Reviewing nanobody candidates against a UpxY family transcription antiterminator from Marseilla massiliensis

Target sequence, which may be one domain of the protein, numbered sequentially: MCSVDDSVTALPNEESGERRQWFVLCDMKPVHAKLPAYKLLAMRGIVCFTPMHERVFTQGGKRRRELVPVVQDLLFARSTLSVLSPIIEATPTLRYRFVRNYHNRHMTVPDEEMERFMRAVNTADSPRYYRPDEITPAMLGRTVRIVGGPLDGYEGRLLKLRGTRTRRLLVELPNLLSVGVDVSPEYVEVV

Starting nanobody sequence, also numbered sequentially from its first residue: QVQLQESGGGLVQAGGSLRLSCAASGNISDIDVMGWYRQAPGKEREFVAGIAEDDTDLADSVKGRFTISRDNAKNTVYLQMNSLKPEDTAVYYCAAGGEHAQYQYWGQGTQVTVSS

This is the structural model for those sequences.
């Protein structure tokens, strides 16, 4: 799952080392481990993102809510190499992901794409997440544009849903993760 | 809005101890992470310690000497500093923020001076 290459020389910090980028990271800690990467990075003041969802359980007759990562080993951090690399080097369970077949090229997400994805996640009341291998052509409907509401200007494919009047727009980080976001039909314009 | 108030700084001899406190008030439901930074004259502000729920982290330079803890009833975070060295001399700042965001709120700072 996580791509790690300890056999190559560390990248120079001057591959745009002073430019802030959204790096894709892998947290190799098991579920429920102490100090998961998203907490560690937050404590160090690193802007990070991983989709979270609530897990509801009962404790002592009371309902309790807990936010946990939707995808345990996936997270994104916006930083520079010079700031982020020392933290990763000191954290054996935390790794950069690298571009396939280019073990010296860090995997990143363009700012616009990341911001677009995060806005969709943060706007959604009941987001549904899909890994790339969970989406089949049979699931995809019409290409639409959203006109109005909090997702005004978004374009994408609708998911085919049975027995509901709701429309779900698929917003993607290509080859990483997608989120299905409910949108009101009156805002949907077929392209 | 959140306000952070540091206390407990001062002058101490090398090898001594101090306990810093940071009390949070205001919209404290917006806070998931609290921590301590320090800034020595002529240097950039650096991370010292952080706490989120039951998880804590410390900068390598202070591990074994400092601990961070909190009192949820008082909305207060503490930094216990032991075996202080002259290089620990700095203004110590309390910081707070959301779980996935940069620290948004900062205290005014408290001076810690460690004499040899």
């Amino acid at each position: 799952m996580c791509s790690v290459d300890d056999s190559v020389t560390a990248l120079p910090n001057e591959e745009s080392g002073e430019r802030r980028q959204w790096f894709v990271l892998c947290d190799m800690k098991p579920v429920h481990a102490k100090l998961p990467a998203y907490k560690l990075l937050a404590m160090r003041g690193i802007v990070c993102f991983t989709p979270m969802h609530e897990r509801v359980f009962t404790q002592g007759g009371k309902r309790r809510r807990e936010l946990v990562p939707v995808v345990q080993d996936l997270l994104f951090a916006r930083s520079t190499l010079s700031v982020l690399s020392p933290i990763i080097e000191a954290t054996p369970t935390l790794r950069y992901r690298f571009v396939r077949n280019y073990h010296n090229r860090h995997m990143t997400v363009p700012d616009e794409e990341m911001e677009r994805f995060m806005r969709a996640v943060n706007t959604a009341d009941s987001p549904r997440y899909y890994r790339p291998d969970e989406i089949t052509p049979a699931m995809l409907g019409r290409t639409v544009r959203i006109v109005g509401g909090p997702l005004d200007g978004y374009e994408g494919r609708l998911l085919k849903l049975r027995g509901t009047r709701t429309r779900r727009l698929l917003v993607e980080l290509p080859n990483l993760l997608s989120v299905g976001v409910d949108v009101s039909p009156e805002y949907v314009e077929v392209v | 809005q959140v306000q952070l108030q540091e206390s407990g700084g001062g002058l101490v001899q090398a090898g001594g101890s101090l306990r810093l406190s940071c009390a949070a008030s205001g919209n404290i439901s917006d806070i998931d992470v609290m921590g301590w930074y320090r800034q020595a004259p002529g240097k950039e502000r650096e991370f010292v310690a952080g706490i989120a729920e039951d998880d804590t982290d410390l900068a390598d330079s202070v591990k074994g000497r400092f601990t961070i803890s909190r009192d949820n009833a008082k909305n207060t975070v503490y930094l216990q500093m032991n075996s202080l060295k002259p290089e620990d001399t700095a203004v110590y700042y309390c910081a707070a923020g959301g779980e996935h965001a940069q620290y948004q709120y900062w205290g005014q700072g408290t001076q810690v001076t460690v004499s040899s």

Nothing here was measured at the bench: the structures are computed, and every effect on binding is a model's prediction.

For the Ala52→Leu + His100→Phe candidate, the predicted strength of binding grows, and this pair becomes the incumbent. Residue 52 lies in CDR2 of the binder, where Ala52 rests against target Met43; Leu52 keeps that contact and adds one with target Lys39. Residue 100 lies in CDR3. His100 touches target Tyr38 and Met52, while Phe100 reaches both and also Cys48 and Phe49. Binder Val33 gives up its contact with target Ala42. A likely reason for the gain is the larger nonpolar surface at both positions, but the two replacements arrive together, so neither can claim the credit alone.

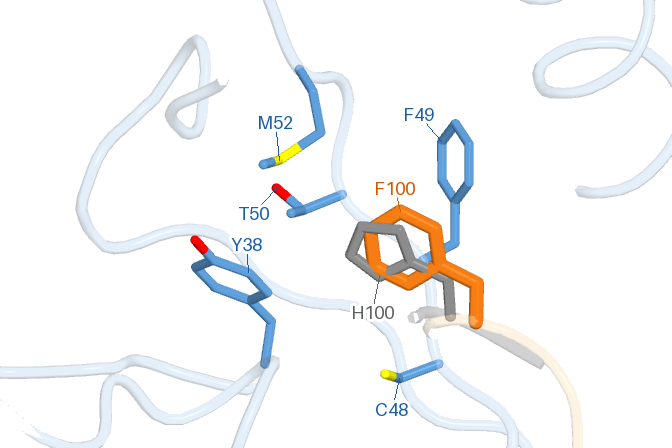
Close-up of His100→Phe, with the old side chain gray, the new one orange and target residues Tyr38, Cys48, Phe49, Thr50 and Met52 blue. The close-ups each come from a single predicted structure, whose polar contacts are dashed; a bond that most other predictions lack is treated as absent in the text.

Our model estimates that Gly50→Met strongly diminishes binding, so the incumbent stands. Gly50 opens the CDR2 stretch and comes only marginally near target Met43, contributing almost nothing by direct contact. With Met50 in its place, the model no longer settles on a trustworthy placement of the binder, so there are no new contacts to read. The inference is one of size: glycine has no side chain, and this spot may lack room for a long one.

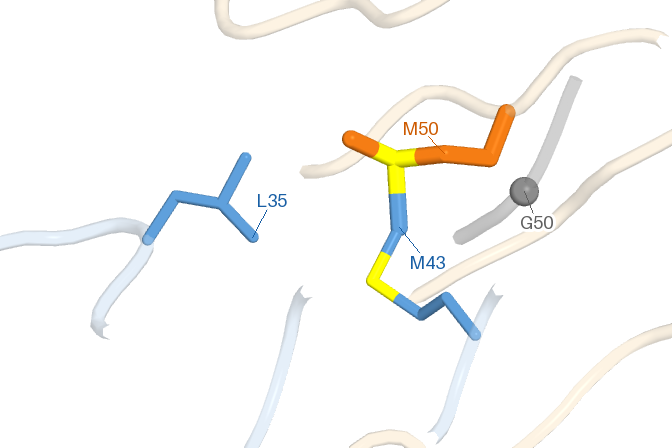
Close-up of Gly50→Met, with target residues Leu35 and Met43 drawn.

After Gly50→Pro + Glu53→Trp, the binder is predicted to show a large loss in affinity relative to the incumbent, which is kept. Gly50 is the same near-silent CDR2 residue. Glu53, further along that loop, forms a salt bridge with target Lys39. The model finds no dependable arrangement for the changed binder, so the fate of individual contacts is unknown. Trp53 carries no charge with which to pair with Lys39, which may contribute, but Pro50 changes at the same time and the loss cannot be divided between them.

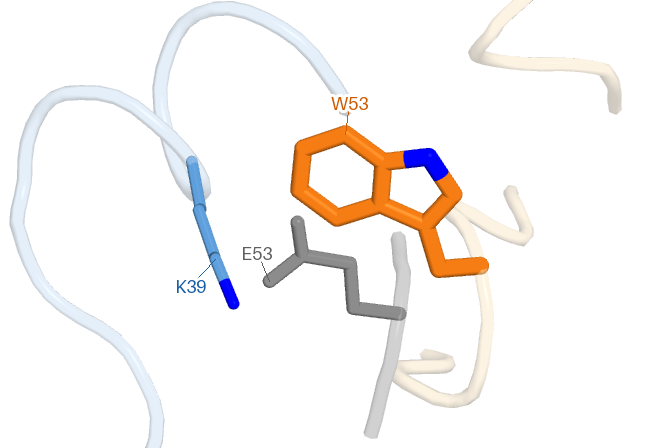
Close-up of Glu53→Trp, with target residue Lys39 drawn.

What is modeled in this case is Gln102→Gly, and it appears to enhance binding to the target; the replacement is carried forward. In CDR3, Gln102 sits against target Val47. Gly102 has no side chain to offer and is left with only marginal proximity to target Gly45, Ile46 and Val47. Elsewhere, the backbone of binder Phe100 now hydrogen-bonds with the backbone of target Cys48, and Asp55 touches target Met43. Against that, Asp55 loses its hydrogen bond to the backbone of Leu35 and its packing against Lys39, though not its salt bridge there, and Asp57 loses contact with Leu35. Perhaps the small, flexible glycine lets the loop settle more favorably, an effect that contacts at residue 102 itself would not reveal.

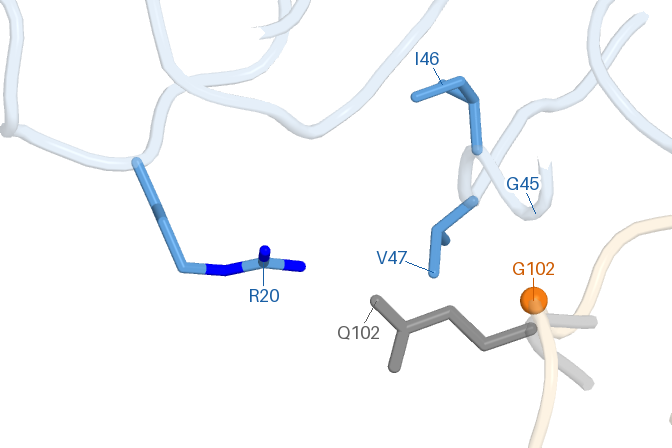
Close-up of Gln102→Gly, with target residues Arg20, Gly45, Ile46 and Val47 drawn.

With Glu53→Asp + Asp55→Ile, the predicted association of this binder with the target seems to hold at about the same level, and the incumbent is unchanged. Both residues are in CDR2, and both acids pair with target Lys39 beforehand. Asp53 keeps its salt bridge. Ile55 cannot form one, yet it still rests against target Leu35 and Met43, as Asp55 does. Binder Phe100 also loses its contact with target Phe49. One reading is that a nonpolar side chain suits Leu35 and Met43 well enough to offset the lost charge pairing.

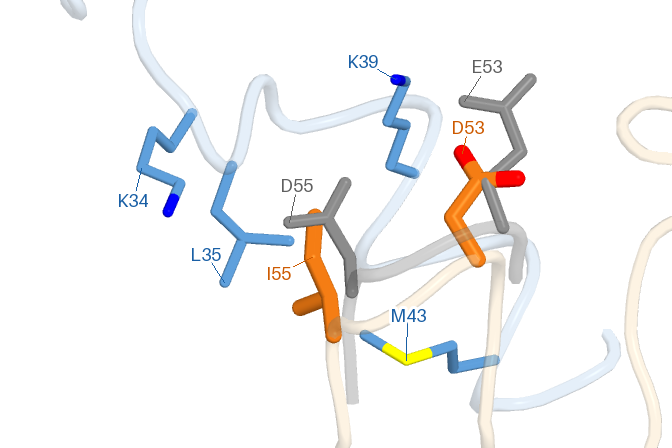
Close-up of Glu53→Asp and Asp55→Ile, with target residues Lys34, Leu35, Lys39 and Met43 drawn.

For the Leu58→Tyr candidate, the predicted strength of binding persists, about level with the incumbent, which is retained. Leu58 lies at the far end of CDR2, only just within reach of target Arg44. Tyr58 gains a hydrogen bond to Arg44, but it comes from the binder's backbone, not from the tyrosine ring or its hydroxyl. Since the side chain itself finds no real partner, its larger size and added polarity probably matter little here.

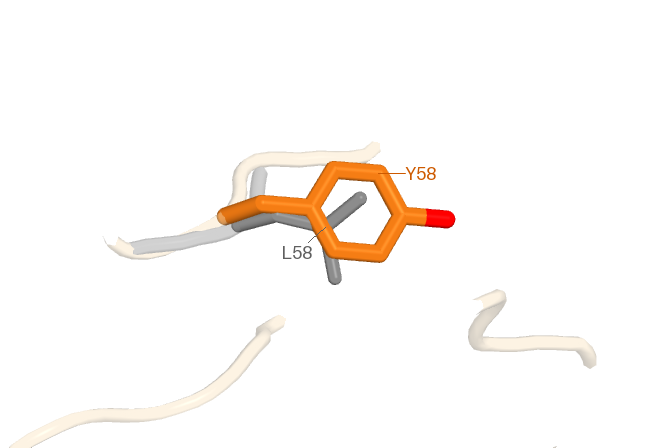
Close-up of Leu58→Tyr, where no target residue is near enough to be drawn.

Our model estimates that Thr56→Phe + Asp57→Leu does not noticeably change binding, and the incumbent stays. In CDR2, Thr56 is at the margin of target Met43, and Phe56 remains there despite its bulk. Asp57 touches Met43 and forms a salt bridge with target Arg44; Leu57 gives up the charge pairing but lies against both residues. Asp55 loses its contact with Met43. The likely trade is charge for nonpolar contact, with no clear net effect from the pair.

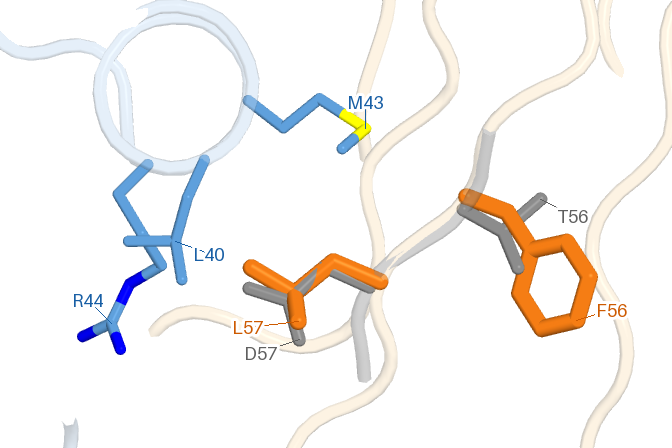
Close-up of Thr56→Phe and Asp57→Leu, with target residues Leu40, Met43 and Arg44 drawn.

After Glu99→Ile + Ala101→Thr, the binder is predicted to show a gain in affinity over the incumbent, and both replacements are carried forward. In CDR3, Glu99 sits against target Tyr38, and Ile99 occupies the same place. Residue 101 stays at the edge of target Val47 whether it is alanine or threonine. Nearby, Val33 regains contact with target Ala42, and Phe100 adds target Thr50. An acidic group may be poorly suited to the face of an aromatic residue, which would favor losing Glu99, but the part played by Thr101 is not separated.

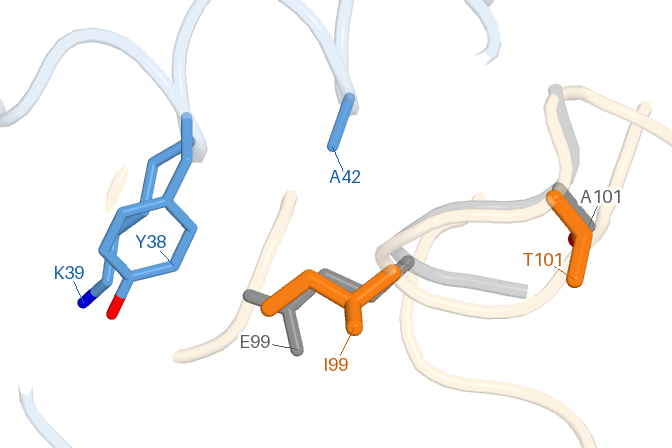
Close-up of Glu99→Ile and Ala101→Thr, with target residues Tyr38, Lys39 and Ala42 drawn.

What is modeled in this case is Asp57→Glu + Tyr103→Pro, and it appears to leave predicted binding about where it was, so neither replacement is kept. Glu57 preserves the salt bridge with target Arg44 and, being longer, also reaches target Leu40. In CDR3, Tyr103 contacts target Met43 and Gly45 and hydrogen-bonds to the backbone of Met43; Pro103 retains only Gly45. Framework Phe47 gains Met43, and the backbone of Leu58 hydrogen-bonds to Arg44. Meanwhile Val33 loses Met43, Tyr37 loses its hydrogen bond to the backbone of Arg44, and Asp55 loses its salt bridge with Lys39. These gains and losses may balance, though the contacts cannot prove it.

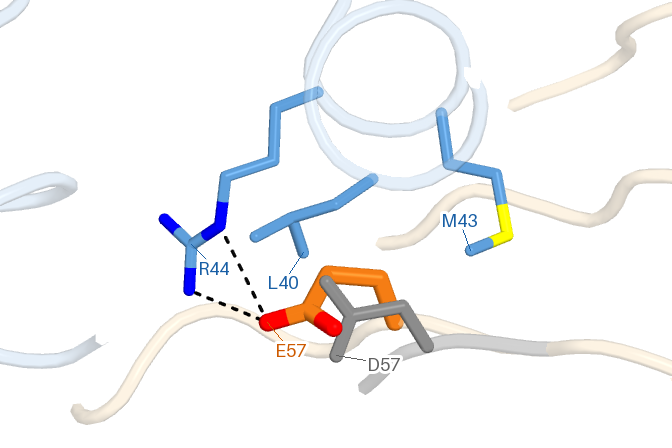
Close-up of Asp57→Glu, with target residues Leu40, Met43 and Arg44 drawn.

With Leu52→Phe + Asp57→Tyr, the predicted association with the target seems to hold, close to that of the incumbent, which remains in place. Leu52 touches target Lys39 and Met43; Phe52 spreads further, to Tyr38 and Ala42 as well. Tyr57 loses the salt bridge with target Arg44 but lies against it and Met43. Binder Phe100, however, no longer touches Tyr38. The broader aromatic surface at residue 52 may be partly duplicating what Phe100 already supplies.

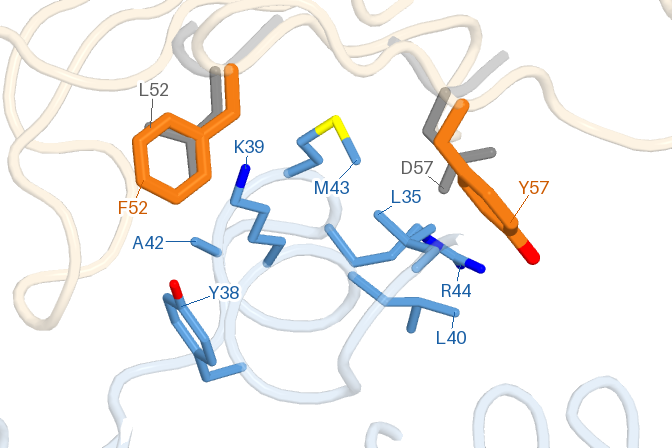
Close-up of Leu52→Phe and Asp57→Tyr, with target residues Leu35, Tyr38, Lys39, Leu40, Ala42, Met43 and Arg44 drawn.

For the Glu53→Asp + Asp57→Glu candidate, the predicted strength of binding persists at about the same level, and the incumbent carries on. These CDR2 replacements exchange one acid for another. Asp53 still pairs with target Lys39, and Glu57 still pairs with target Arg44 while extending to Leu40. Framework Phe47 also gains Met43. Keeping both negative charges probably explains the steady result; the extra contacts bring no evident benefit.

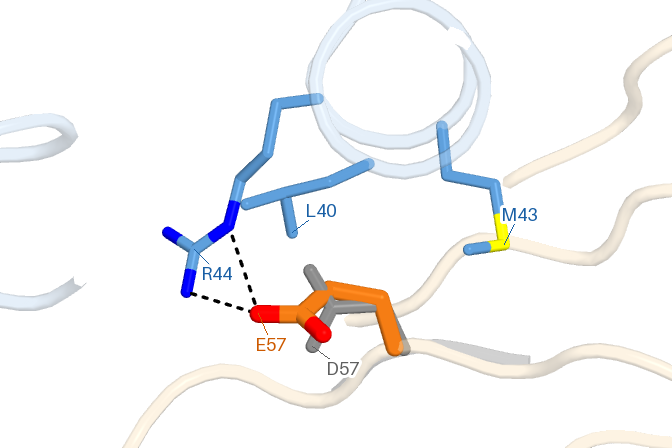
Close-up of Asp57→Glu, here combined with Glu53→Asp, with target residues Leu40, Met43 and Arg44 drawn.

Our model estimates that Asp55→Gln + Asp57→Leu leaves binding much as it was, and the incumbent is retained. Gln55 loses the salt bridge with target Lys39 but still touches Leu35 and Met43 and adds Lys34. Leu57 gives up its pairing with target Arg44 while lying against that residue and Met43. Two charge pairings disappear together, so the surviving and added packing is presumably making up for them.

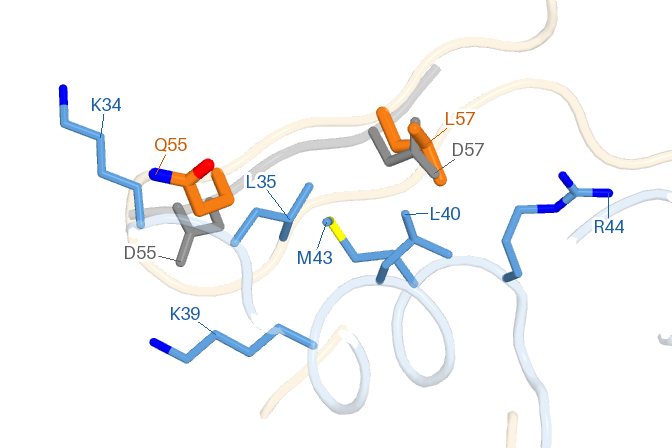
Close-up of Asp55→Gln and Asp57→Leu, with target residues Lys34, Leu35, Lys39, Leu40, Met43 and Arg44 drawn.

After Leu58→Met, the binder is predicted to show near parity in affinity with the incumbent, which is unchanged. Both side chains are nonpolar, and both sit at the fringe of target Arg44 without a substantial contact. So little of residue 58 meets the target that this exchange has little to alter.

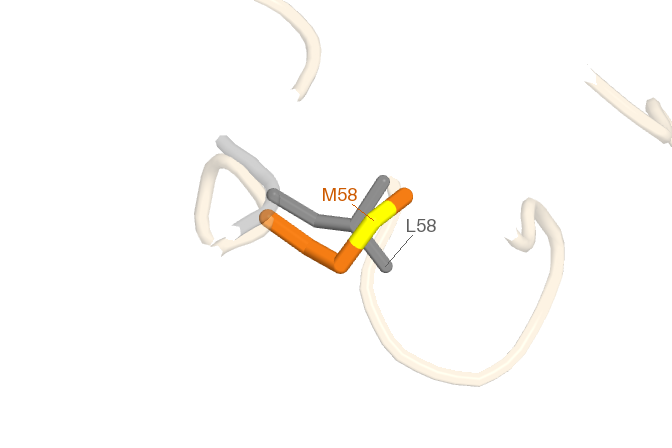
Close-up of Leu58→Met, where no target residue is near enough to be drawn.

What is modeled in this case is Phe100→Leu, and it appears to impair binding to the target, so the incumbent keeps its phenylalanine. Phe100 in CDR3 touches target Tyr38, Cys48, Phe49, Thr50 and Met52. Leu100 keeps the contact with Cys48 and the backbone-to-backbone hydrogen bond there, but loses the other four. Leucine is also nonpolar, so the likely deficit is the size and aromatic surface of the ring.

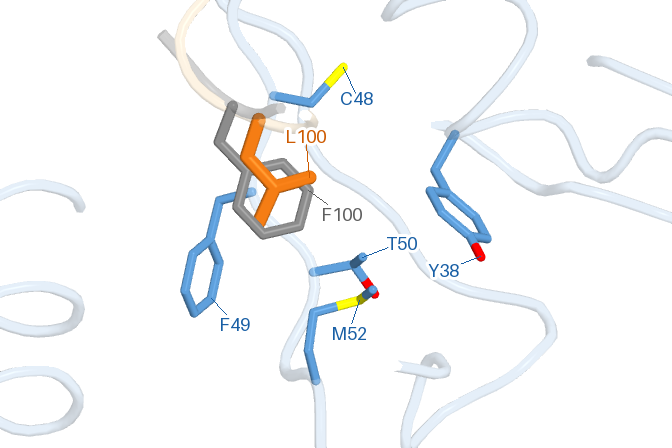
Close-up of Phe100→Leu, with target residues Tyr38, Cys48, Phe49, Thr50 and Met52 drawn.

With Asp57→Glu + Ile99→Lys, the predicted association seems to hold at roughly the incumbent's level, and neither replacement is adopted. Glu57 again keeps the salt bridge with target Arg44 and reaches Leu40, while Phe47 gains Met43. Lys99 lies against target Tyr38, just as Ile99 does. The long carbon chain of lysine can plausibly cover the tyrosine much as isoleucine does, although Glu57 changes too.

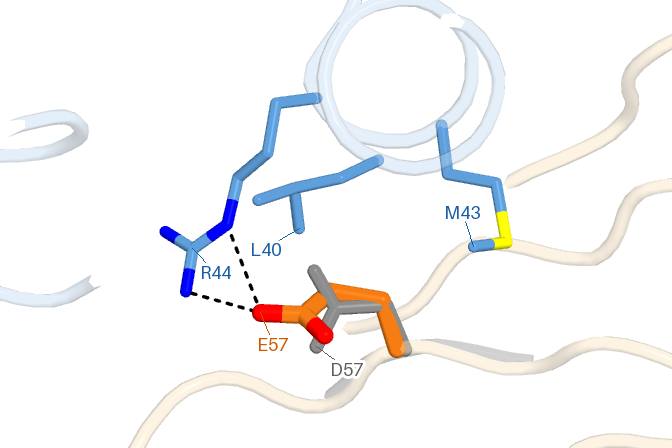
Close-up of Asp57→Glu, here combined with Ile99→Lys, with target residues Leu40, Met43 and Arg44 drawn.

For the Glu53→Asp candidate, the predicted strength of binding persists, again about equal to the incumbent, which stays. Asp53 is one carbon shorter than Glu53 but makes the same salt bridge with target Lys39. With this replacement made alone, the retained negative charge appears to matter more than the side chain's length.

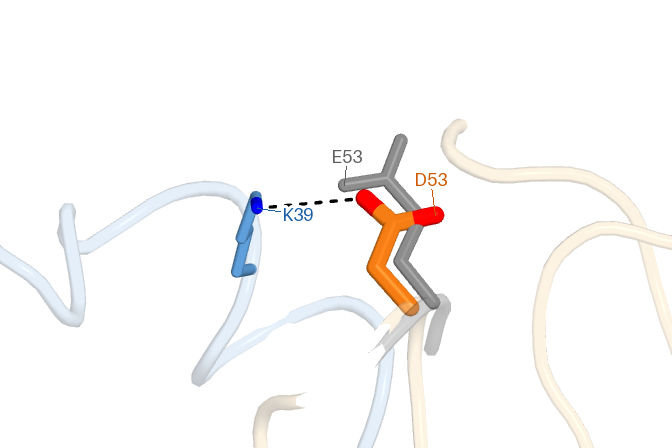
Close-up of Glu53→Asp, with target residue Lys39 drawn.

Our model estimates that Tyr103→Asp does not appreciably change binding, and the replacement is not carried forward. Tyr103 touches target Met43 and Gly45 and hydrogen-bonds to the backbone of Met43. Asp103 loses nearly all of this, remaining only at the margin of Gly45. The contacts do not explain why so visible a loss has so little predicted effect.

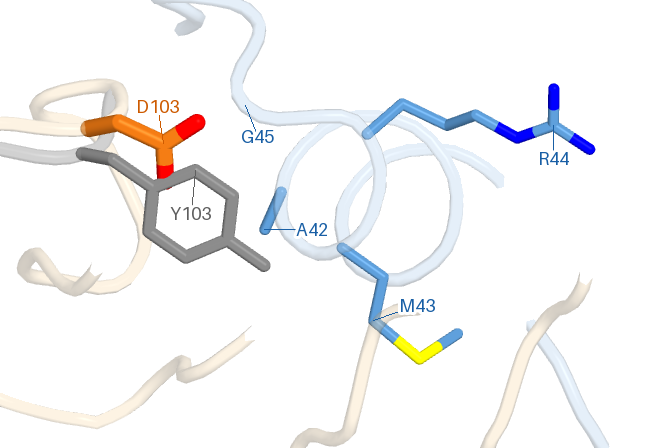
Close-up of Tyr103→Asp, with target residues Ala42, Met43, Arg44 and Gly45 drawn.

The overall best is therefore the incumbent carrying Ala52→Leu, Glu99→Ile, His100→Phe, Ala101→Thr and Gln102→Gly, with predicted binding far better than the start: QVQLQESGGGLVQAGGSLRLSCAASGNISDIDVMGWYRQAPGKEREFVAGILEDDTDLADSVKGRFTISRDNAKNTVYLQMNSLKPEDTAVYYCAAGGIFTGYQYWGQGTQVTVSS

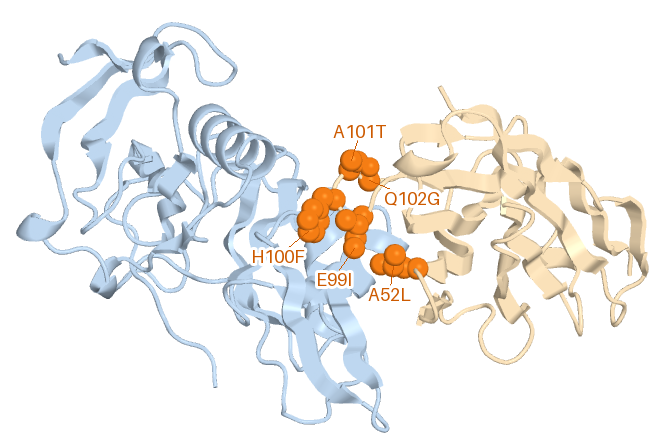
The whole final complex, with the target pale blue, the binder pale orange and the side chains that differ from the start shown as orange spheres.

What this target wants, as far as the predictions go, is an aromatic side chain at binder position 100, set among target Tyr38, Cys48, Phe49, Thr50 and Met52. Phenylalanine is favored there, and leucine falls short. Position 102 favors glycine over glutamine. Position 99 favors a side chain that can cover Tyr38 without a negative charge: isoleucine serves, and lysine appears acceptable, though both were tried alongside other replacements. At position 52, leucine or phenylalanine can cover Met43 and Lys39, again with only combined evidence.

In CDR2, the predictions favor keeping an acid at position 53 to pair with target Lys39; aspartate and glutamate look interchangeable. Positions 55 and 57 are more forgiving. Acids can pair with Lys39 and Arg44 respectively, but isoleucine or glutamine at 55, and leucine or tyrosine at 57, held up in combinations. Position 58 tolerates leucine, methionine or tyrosine, and position 103 offers little predicted return despite its contacts. The clearest thing to avoid is methionine at position 50, where glycine should stay; proline there is also suspect, but it was tried only with Trp53, so the blame remains shared.